Student: The target is a Barstar family protein from a Caldilineaceae bacterium.
Target sequence: MNKIELLTAGAYQPGLYQLLSATATSEIQAAVANAGWRFGHLDGRTIQSKADFLTAVAAVLHFPPYFGHNWDAFEECIQDLSWLSAPGYVLLYEGVAHFAQQQPAEWRTARAILTAAAAQWRTEGRPIYFLVRETANVRFDLEWL
Starting binder sequence: SISPEEREEVLAALEEADSEDALQAVLQSVVDDLDDDEYDRVRRAFQNAKDEEELKEDLIEVFKEIFANQ

Structure prediction before any mutation:
């Protein structure tokens, strides 16, 4: 089984991870879809700020129109996702260095919210995985997947 | 840093690994002990290797070099 098939089979706890594999995004998407799970892809080439991140994630995860584009609103939405029902979720954030380097404090906030959301979903038995992949020479303190 | 005993265990575990996931598990056990250059070498091995066998060979070579700079 490939890594995404293992993930959707429950081999890894829900969480925020750095994905080391160079597997094509289309292959990851196909594997997630084969499990009946929801796949979201954030293209970090266009994300350099909190505003960019919130706009991109809201589009990818279809946040409601009343989304207020702030961290509190993001936390509420990412812990809910009732408008996007699925047995599990994988969000791949490609090229995170732009955001992390341009607004490191905002990235730390985003990271904390994603970590807390995955932990909350885990206690509810609802699997969500946030995967960060990066080719730039930047080190993140994230567990590898 | 990685102790001399752990170095032998890391190399043995890399040689015994029979999957990319097994290789990653070995690396996860030592990732906190890698400096930024060593971390980057490991990351590049995953990006550049064409298959699991090449990845394994590249990782073993990287760690032998890391340990040689003790």
């Amino acid at each position: 089984m490939n890594k995404i098939e293992l993930l959707t089979a429950g081999a890894y706890q829900p969480g925020l991870y750095q994905l080391l594999s160079a597997t094509a995004t289309s292959e990851i998407q196909a594997a997630v879809a084969n499990a009946g799970w929801r796949f979201g892809h954030l293209d970090g080439r266009t994300i350099q700020s909190k505003a960019d991140f919130l706009t991109a994630v809201a589009a990818v995860l279809h946040f409601p129109p009343y989304f207020g584009h702030n961290w509190d609103a993001f936390e509420e939405c990412i812990q809910d996702l009732s408008w996007l029902s699925a047995p599990g979720y994988v969000l791949l954030y490609e090229g995170v260095a732009h955001f992390a380097q341009q607004q490191p404090a905002e990235w730390r906030t985003a990271r904390a919210i994603l970590t807390a959301a995955a932990a909350q979903w885990r206690t509810e038995g609802r699997p969500i995985y946030f995967l960060v992949r990066e080719t730039a020479n930047v080190r993140f303190d994230l567990e590898w997947l | 840093s990685i102790s001399p005993e752990e170095r032998e265990e890391v190399l043995a575990a890399l040689e015994e690994a029979d999957s990319e996931d097994a290789l990653q598990a070995v690396l996860q056990s030592v990732v906190d002990d890698l400096d930024d250059d060593e971390y980057d070498r490991v990351r590049r091995a995953f990006q550049n290797a064409k298959d699991e066998e090449e990845l394994k060979e590249d990782l073993i070579e990287v760690f032998k070099e890391i340990f040689a700079n003790q």
Structures and outcomes alike are computed here; none has been measured in an experiment.

Student: The first round makes three changes to the binder: Gln28→Arg in helix 2, Asp35→Asn in the loop after it, and Val42→Ile in helix 3. What do the old residues touch, and could Gln28→Arg/Asp35→Asn/Val42→Ile weaken the interaction with the target?

Tutor: The starting design has no reliable predicted placement on the target, so I can't say what the old residues touch. As for weakening, it's unlikely: predicted binding stays about the same. The variant has no dependable pose either, so no contacts explain the result. The starting design remains the reference.

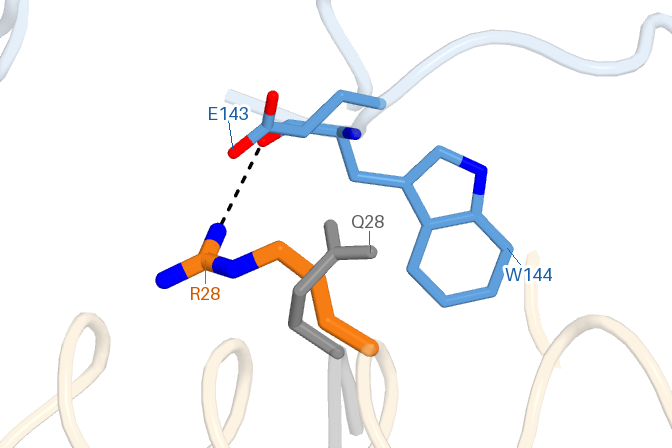
Close-up of Gln28→Arg near the target's Glu143 and Trp144, with the old side chain gray, the new one orange and the target's residues blue. Throughout, dashed lines are the polar contacts of just the one model drawn; a bond that most other predictions lack is treated as absent in the text.

Student: Next come three changes in helix 3: Tyr39→Arg, Arg43→Lys and Phe46→Leu. The old contacts are still unknown. Classify the effect of Tyr39→Arg/Arg43→Lys/Phe46→Leu on binding to the target as increased, decreased, or unchanged.

Tutor: Decreased, by prediction. No trustworthy contacts appear for the new residues. Two aromatic rings disappear at once, at 39 and 46, which may be part of the cost, but the changes can't be separated. The reference stays as it was.

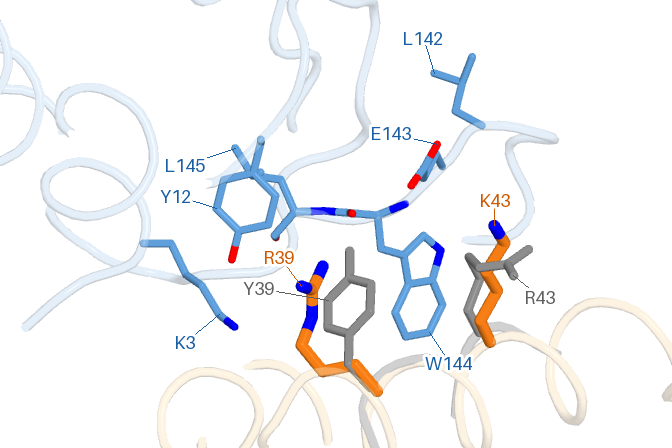
Close-up of Tyr39→Arg and Arg43→Lys, the old binder laid onto the new pose, with the target's Lys3, Tyr12, Leu142, Glu143, Trp144 and Leu145.

Student: I wonder if you could help me understand the effect of Glu20→Val/Gln28→Glu/Asp36→Ser on how well the binder recognises the target. The first two sit in helix 2, the third at the start of helix 3, and the reference still gives us no contacts for them.

Tutor: Recognition suffers in the prediction, and the reference is kept. Two acidic side chains lose their charge while a neutral one gains a negative charge, so the binder's charge pattern shifts. Without a settled pose, though, the contacts can't tell us which change matters.

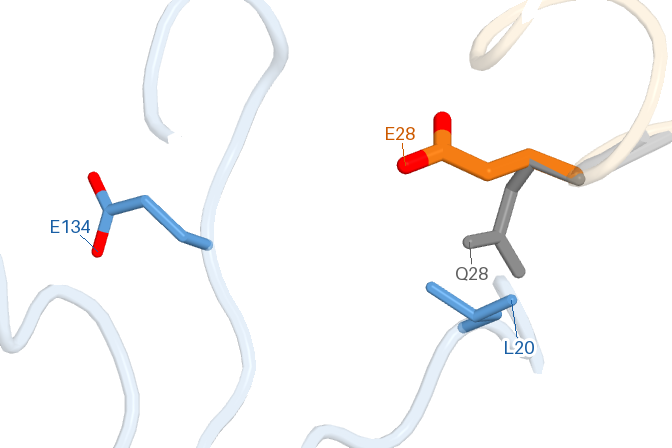
Close-up of Gln28→Glu, the old binder laid onto the new pose, with the target's Leu20 and Glu134.

Student: This round has Asp21→Trp in helix 2, with Tyr39→Val and Phe46→Ile in helix 3. We still don't know what the old side chains touch. Could Asp21→Trp/Tyr39→Val/Phe46→Ile weaken the interaction with the target?

Tutor: Yes, it likely weakens it, so none of the three is carried forward. Position 21 swaps a negative charge for a large aromatic, while 39 and 46 give up their rings for smaller greasy side chains. Losing those rings may hurt, but again there are no reliable contacts to confirm it.

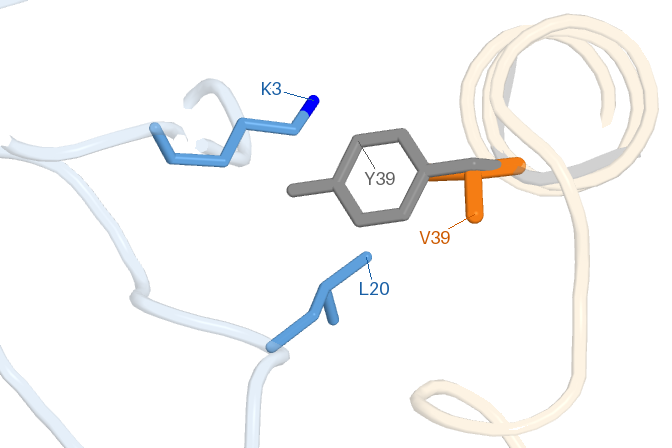
Close-up of Tyr39→Val, the old binder laid onto the new pose, with the target's Lys3 and Leu20.

Student: Now Gln24→Glu and Gln28→Glu, both in helix 2, plus Leu34→Phe in the loop. The reference offers no dependable contacts at any of them. Classify the effect of Gln24→Glu/Gln28→Glu/Leu34→Phe on binding to the target as increased, decreased, or unchanged.

Tutor: Decreased, in the model's estimate, and the reference holds. The new side chains have no trustworthy contacts. One possible reason is charge: the two glutamates add negative charge to a helix that is already strongly acidic.

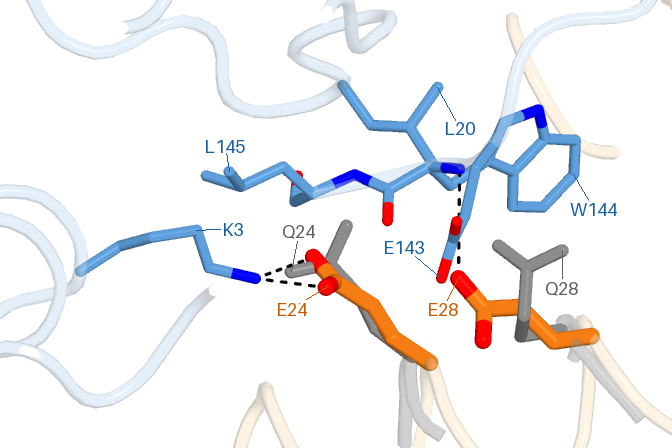
Close-up of Gln24→Glu and Gln28→Glu, with the target's Lys3, Leu20, Glu143, Trp144 and Leu145.

Student: I wonder if you could help me understand the effect of Leu34→Pro/Tyr39→Phe/Asp40→Asn on how well the binder recognises the target. Position 34 is in the loop, the other two are in helix 3, and their old contacts remain unresolved.

Tutor: Recognition is predicted to suffer, and the reference doesn't change. Phe39 keeps the aromatic ring but lacks tyrosine's polar hydroxyl, which may count against it. Proline in the loop and the lost charge at 40 arrive in the same set, so the blame can't be assigned.

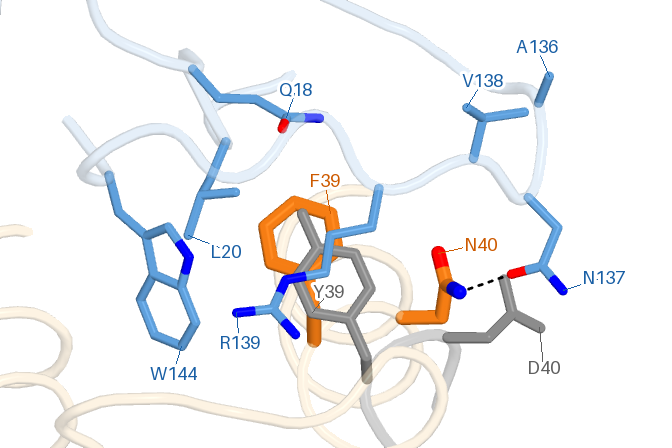
Close-up of Tyr39→Phe and Asp40→Asn, with the target's Gln18, Leu20, Ala136, Asn137, Val138, Arg139 and Trp144.

Student: The next set is Leu27→Ile in helix 2, Leu34→Tyr in the loop and Tyr39→Met in helix 3, again with no known contacts to lose. Could Leu27→Ile/Leu34→Tyr/Tyr39→Met weaken the interaction with the target?

Tutor: Yes, it likely weakens it. Leu27→Ile is a mild swap between greasy side chains of the same size. Met39 is flexible and has neither ring nor hydroxyl, a plausible weakness, though no confident contacts back that up. The reference stands.

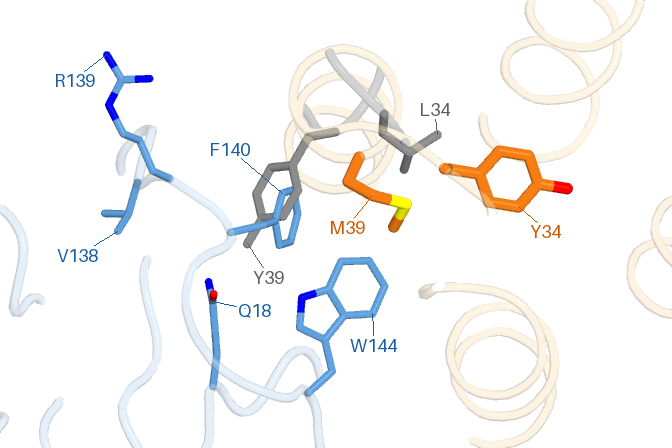
Close-up of Tyr39→Met and Leu34→Tyr, with the target's Gln18, Val138, Arg139, Phe140 and Trp144.

Student: Here Gln28→Glu in helix 2 joins Tyr39→Arg and Phe46→Met in helix 3. The old residues' partners are still uncertain. Classify the effect of Gln28→Glu/Tyr39→Arg/Phe46→Met on binding to the target as increased, decreased, or unchanged.

Tutor: Decreased, according to the prediction, so we keep the same reference. Both aromatic residues in helix 3 are replaced by non-aromatic ones, which may again be costly. The pose is too uncertain to show what the new side chains meet.

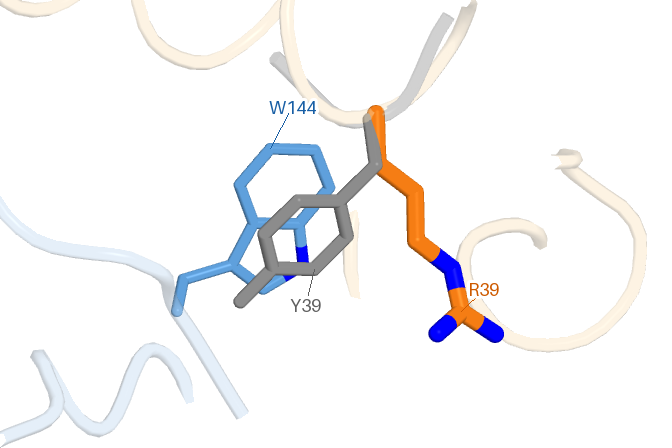
Close-up of Tyr39→Arg, the old binder laid onto the new pose, with the target's Trp144.

Student: I wonder if you could help me understand the effect of Leu27→Phe/Asp36→Ser/Asp40→Ser on how well the binder recognises the target. Leu27 is in helix 2, the two aspartates are in helix 3, and none has an established contact.

Tutor: Recognition suffers, as far as the model can tell. Position 27 gets a bulkier side chain, and helix 3 loses two negative charges. Nothing in the predicted contacts explains the result, so I'd leave the cause open. The reference is unchanged.

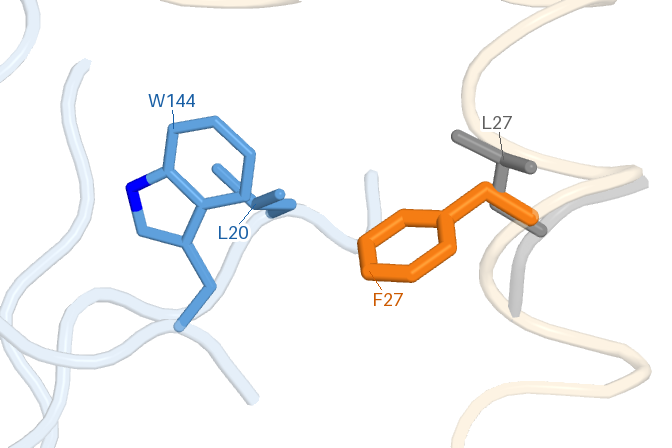
Close-up of Leu27→Phe, the old binder laid onto the new pose, with the target's Leu20 and Trp144.

Student: This time it's Val31→Leu near the end of helix 2, Leu34→Gly in the loop and Tyr39→Ala in helix 3, with old contacts still unknown. Could Val31→Leu/Leu34→Gly/Tyr39→Ala weaken the interaction with the target?

Tutor: Yes, it likely weakens it. Gly34 and Ala39 strip away most of the side chain at two positions, leaving less surface to bury, which may contribute. There is no dependable pose to test that against, and the starting design is still the reference.

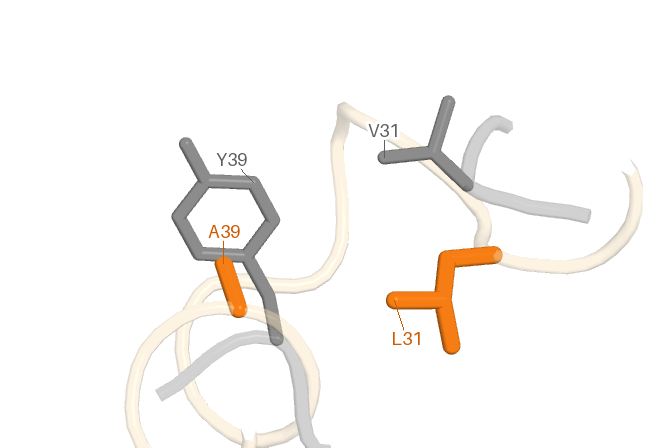
Close-up of Tyr39→Ala and Val31→Leu, the old binder laid onto the new pose, with no target residue close enough to be drawn.

Student: Now Gln24→Ile and Asp32→Ser in helix 2, with Asp36→Leu at the start of helix 3. As before, the reference can't tell us what the old residues touch. Classify the effect of Gln24→Ile/Asp32→Ser/Asp36→Leu on binding to the target as increased, decreased, or unchanged.

Tutor: Increased, by a large predicted margin. This variant becomes the reference, so all three changes are carried forward.

It also has a confident predicted pose. Ile24 nestles against the target's Leu20, Trp144 and Leu145, Leu36 rests on the target's Arg139, and Ser32 makes only slight contact with that arginine. A greasy side chain at 24 plausibly suits its greasy neighbours better than polar glutamine, but the three changes came together, so none earns the credit alone.

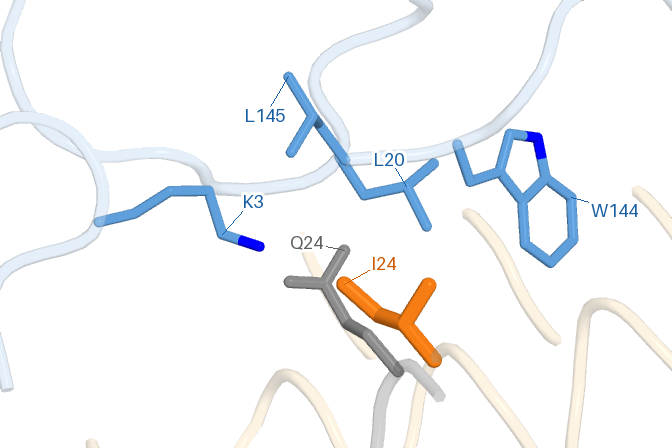
Close-up of Gln24→Ile, with the target's Lys3, Leu20, Trp144 and Leu145.

Student: So we can now see what is being replaced. In the new reference, the binder's Asp35 grazes the target's Arg139, Asp40 lies against Asn137, and Phe46 covers Leu20. I wonder if you could help me understand the effect of Asp35→Leu/Asp40→Ser/Phe46→Leu on how well the binder recognises the target.

Tutor: Recognition suffers badly in the prediction, and the confident pose is lost, so no new contacts can be described. Leu46 is still greasy but has no aromatic ring to spread over the target's Leu20, which may be one cause among three. The reference stays.

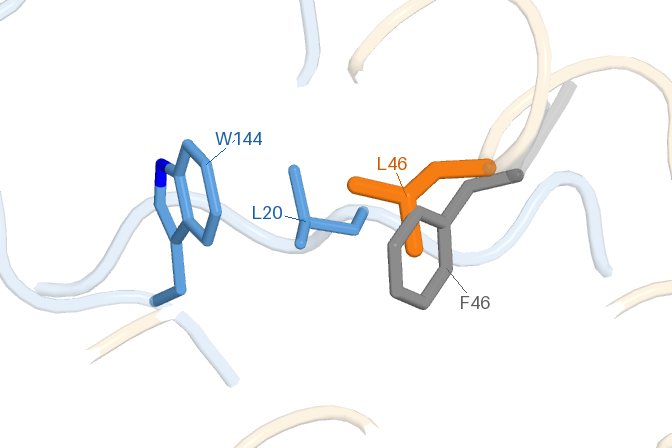
Close-up of Phe46→Leu, the variant laid onto the earlier design's pose, with the target's Leu20 and Trp144.

Student: Next are Asp21→Ser, Tyr39→Phe and Phe46→Met. Asp21 forms a salt bridge with the target's Lys3, and it hydrogen-bonds to Tyr12 and lies against it. Tyr39 hydrogen-bonds to the target's Gln18 and packs against Arg139 and Trp144. Phe46 covers Leu20. Could Asp21→Ser/Tyr39→Phe/Phe46→Met weaken the interaction with the target?

Tutor: Yes, it likely weakens it, and by a lot. The model no longer settles on a pose. Serine has no charge to pair with the target's Lys3, and Phe39 has no hydroxyl for Gln18, so lost polar contacts are a reasonable suspicion. The reference is retained.

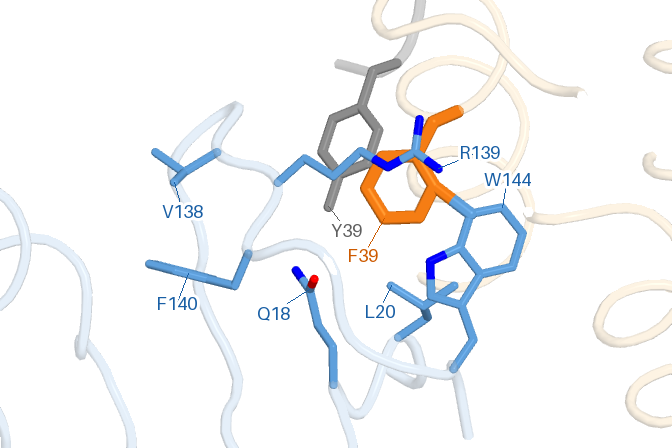
Close-up of Tyr39→Phe, with the target's Gln18, Leu20, Val138, Arg139, Phe140 and Trp144.

Student: Asp21, with its links to the target's Lys3 and Tyr12, now becomes Glu. Asp40, which lies against Asn137, becomes Ala. Arg43, whose side chain hydrogen-bonds to the backbone of the target's Glu134 and Thr135 and packs on Thr135, becomes Glu. Classify the effect of Asp21→Glu/Asp40→Ala/Arg43→Glu on binding to the target as increased, decreased, or unchanged.

Tutor: Decreased, with a large predicted drop, and no trustworthy contacts remain. Glu21 keeps its negative charge, but Glu43 reverses the charge beside the target's own Glu134, where repulsion is likely. The set can't show how much each change costs. We stay with the reference.

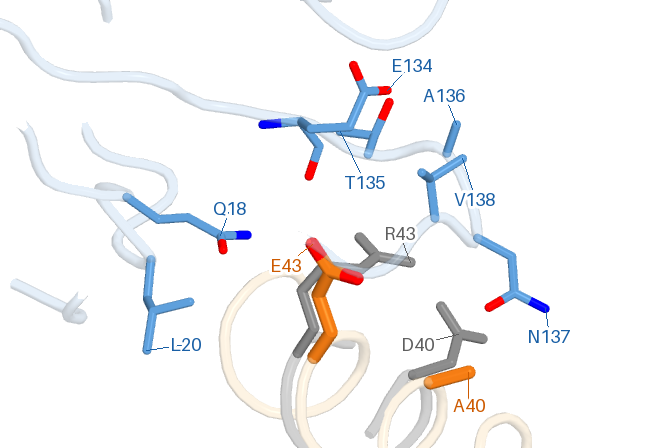
Close-up of Arg43→Glu and Asp40→Ala, the variant laid onto the earlier design's pose, with the target's Gln18, Leu20, Glu134, Thr135, Ala136, Asn137 and Val138.

Student: I wonder if you could help me understand the effect of Ile24→Leu/Asp40→Asn/Phe46→Asp on how well the binder recognises the target. Ile24 sits against the target's Leu20, Trp144 and Leu145, Asp40 against Asn137, and Phe46 against Leu20.

Tutor: Recognition is predicted to fall sharply, with no confident pose left. Asp46 would set a charged side chain against the target's greasy Leu20, a likely penalty. Ile24→Leu and Asp40→Asn are much gentler changes, but this round doesn't test them alone. The reference remains in place.

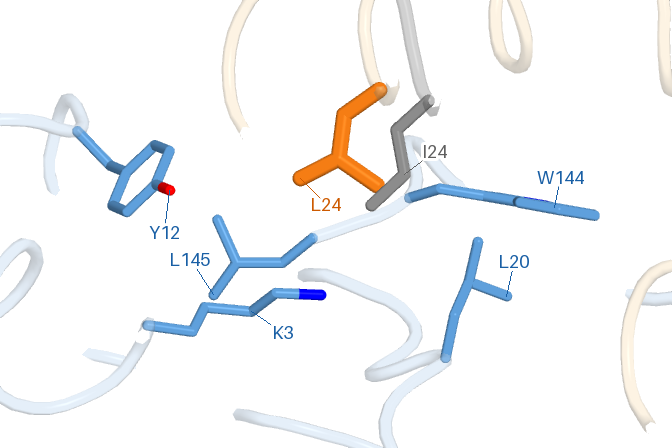
Close-up of Ile24→Leu, with the target's Lys3, Tyr12, Leu20, Trp144 and Leu145.

Student: Now Glu20→Tyr, Arg43→Lys and Phe46→Lys. Glu20 forms a salt bridge with the target's Lys3, Arg43 holds the backbone of Glu134 and Thr135, and Phe46 covers Leu20. Could Glu20→Tyr/Arg43→Lys/Phe46→Lys weaken the interaction with the target?

Tutor: Yes, it likely weakens it, again by a wide margin, and the pose becomes unreliable. Tyr20 can't form a salt bridge with the target's Lys3, and Lys46 brings a charge to a greasy spot. Either could matter, as could the arginine's replacement. No change is kept.

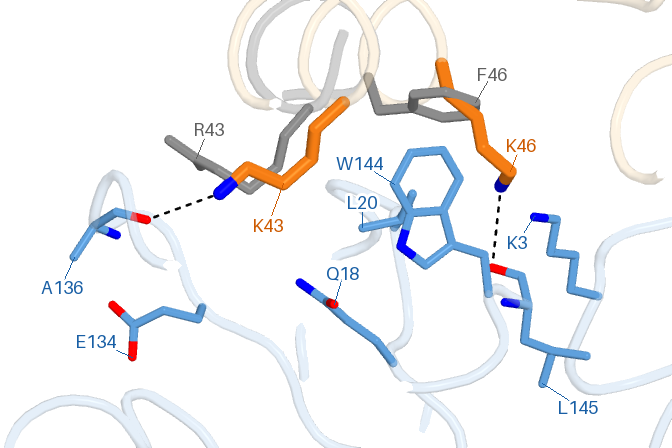
Close-up of Arg43→Lys and Phe46→Lys, with the target's Lys3, Gln18, Leu20, Glu134, Ala136, Trp144 and Leu145.

Student: This round has Glu20→Ile, Gln28→Ile and Tyr39→Met. Glu20 pairs with the target's Lys3. Gln28 lies against Glu143, and its side chain hydrogen-bonds to the backbone of Trp144. Tyr39 bonds to Gln18 and packs on Arg139 and Trp144. Classify the effect of Glu20→Ile/Gln28→Ile/Tyr39→Met on binding to the target as increased, decreased, or unchanged.

Tutor: Decreased, and the predicted loss is large. No dependable contacts replace the old ones. All three new side chains are greasy and can't make the polar contacts of the residues they replace, which probably contributes. The reference is still the design with Ile24, Ser32 and Leu36.

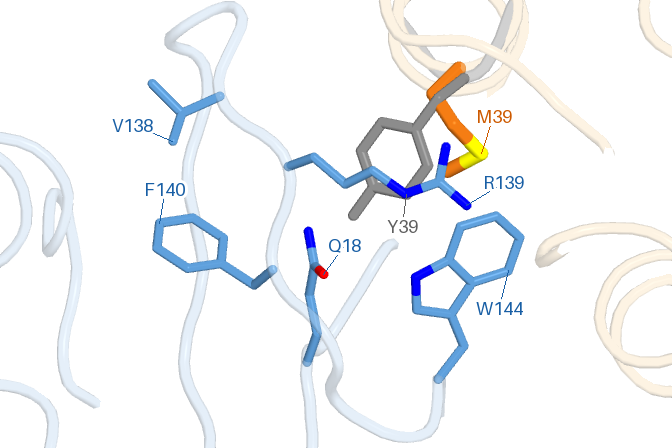
Close-up of Tyr39→Met, the variant laid onto the earlier design's pose, with the target's Gln18, Val138, Arg139, Phe140 and Trp144.

Student: I wonder if you could help me understand the effect of Leu27→Ser/Asp33→Lys/Asp40→Asn on how well the binder recognises the target. Leu27 packs against the target's Trp144, Asp33 has no steady contact with the target, and Asp40 lies against Asn137.

Tutor: Recognition improves greatly in the prediction, so this variant becomes the reference with all three changes.

Ser27 only grazes the target's Trp144, Lys33 still has no steady contact, and Asn40 stays against Asn137. Elsewhere, Gln28 now packs on Trp144 and adds a hydrogen bond to the backbone of Leu142, while Arg43 adds one to the backbone of Ala136. On the other side of the ledger, Glu20 loses its salt bridge with Lys3, and Arg43 its packing on Thr135. The gains at 28 and 43 may help, but the contacts don't show which change brings them about.

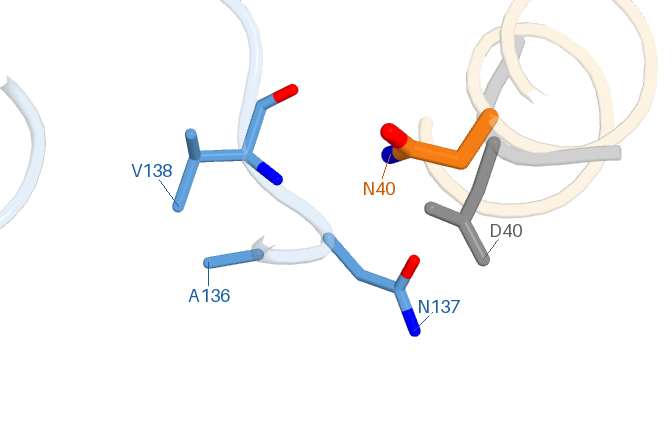
Close-up of Asp40→Asn, with the target's Ala136, Asn137 and Val138.

Student: Which design is the best overall, then?

Tutor: This last one. It carries Ile24, Ser27, Ser32, Lys33, Leu36 and Asn40, and it is predicted to bind far better than the starting design.
Final binder sequence: SISPEEREEVLAALEEADSEDALIAVSQSVVSKLDLDEYNRVRRAFQNAKDEEELKEDLIEVFKEIFANQ

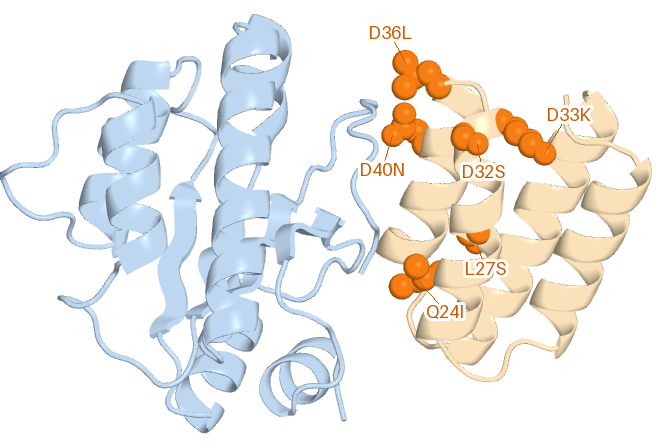
The whole final complex, target pale blue and binder pale orange, with the side chains that differ from the start shown as orange spheres.

Student: What does this target want from a binder?

Tutor: The predictions favor two neighbouring helices that combine greasy packing with well-placed polar contacts.

In helix 2, position 21 calls for a negative charge: Asp21 pairs with the target's Lys3 and also bonds to Tyr12. Position 24 suits a greasy side chain, with Ile24 against Leu20, Trp144 and Leu145. Position 28 favors a neutral polar one, since Gln28 reaches the backbone of Leu142 and Trp144. Val31 packs on Trp144, and the binder's own backbone at Val31 and Leu34 hydrogen-bonds to Arg139.

In helix 3, Leu36 offers greasy cover for Val138 and Arg139. Tyr39 uses both ring and hydroxyl, packing on Arg139 and Trp144 and bonding to Gln18 and Trp144. Asn40 rests on Asn137, and Val42 on Trp144. Arg43 holds the backbone of Glu134, Thr135 and Ala136, while Arg44 bonds to Asn137. Phe46 brings an aromatic ring to Leu20 and Trp144.

Student: And what should be avoided?

Tutor: Every set that replaces Tyr39 or Phe46 is predicted to do worse, whether the newcomer is greasy or charged, so keep both. Sets that change Asp21 or Arg43 also fall behind, even with Glu or Lys preserving the charge. Glutamate or isoleucine at 28 appears only in losing sets as well. Glu20's salt bridge seems less essential, because the best design does without it.

Keep some doubt, though. Every round changes three residues at once, so these are patterns across sets, not proof about any single residue. Asn40 is the clearest warning: it appears in two losing sets and in the best design.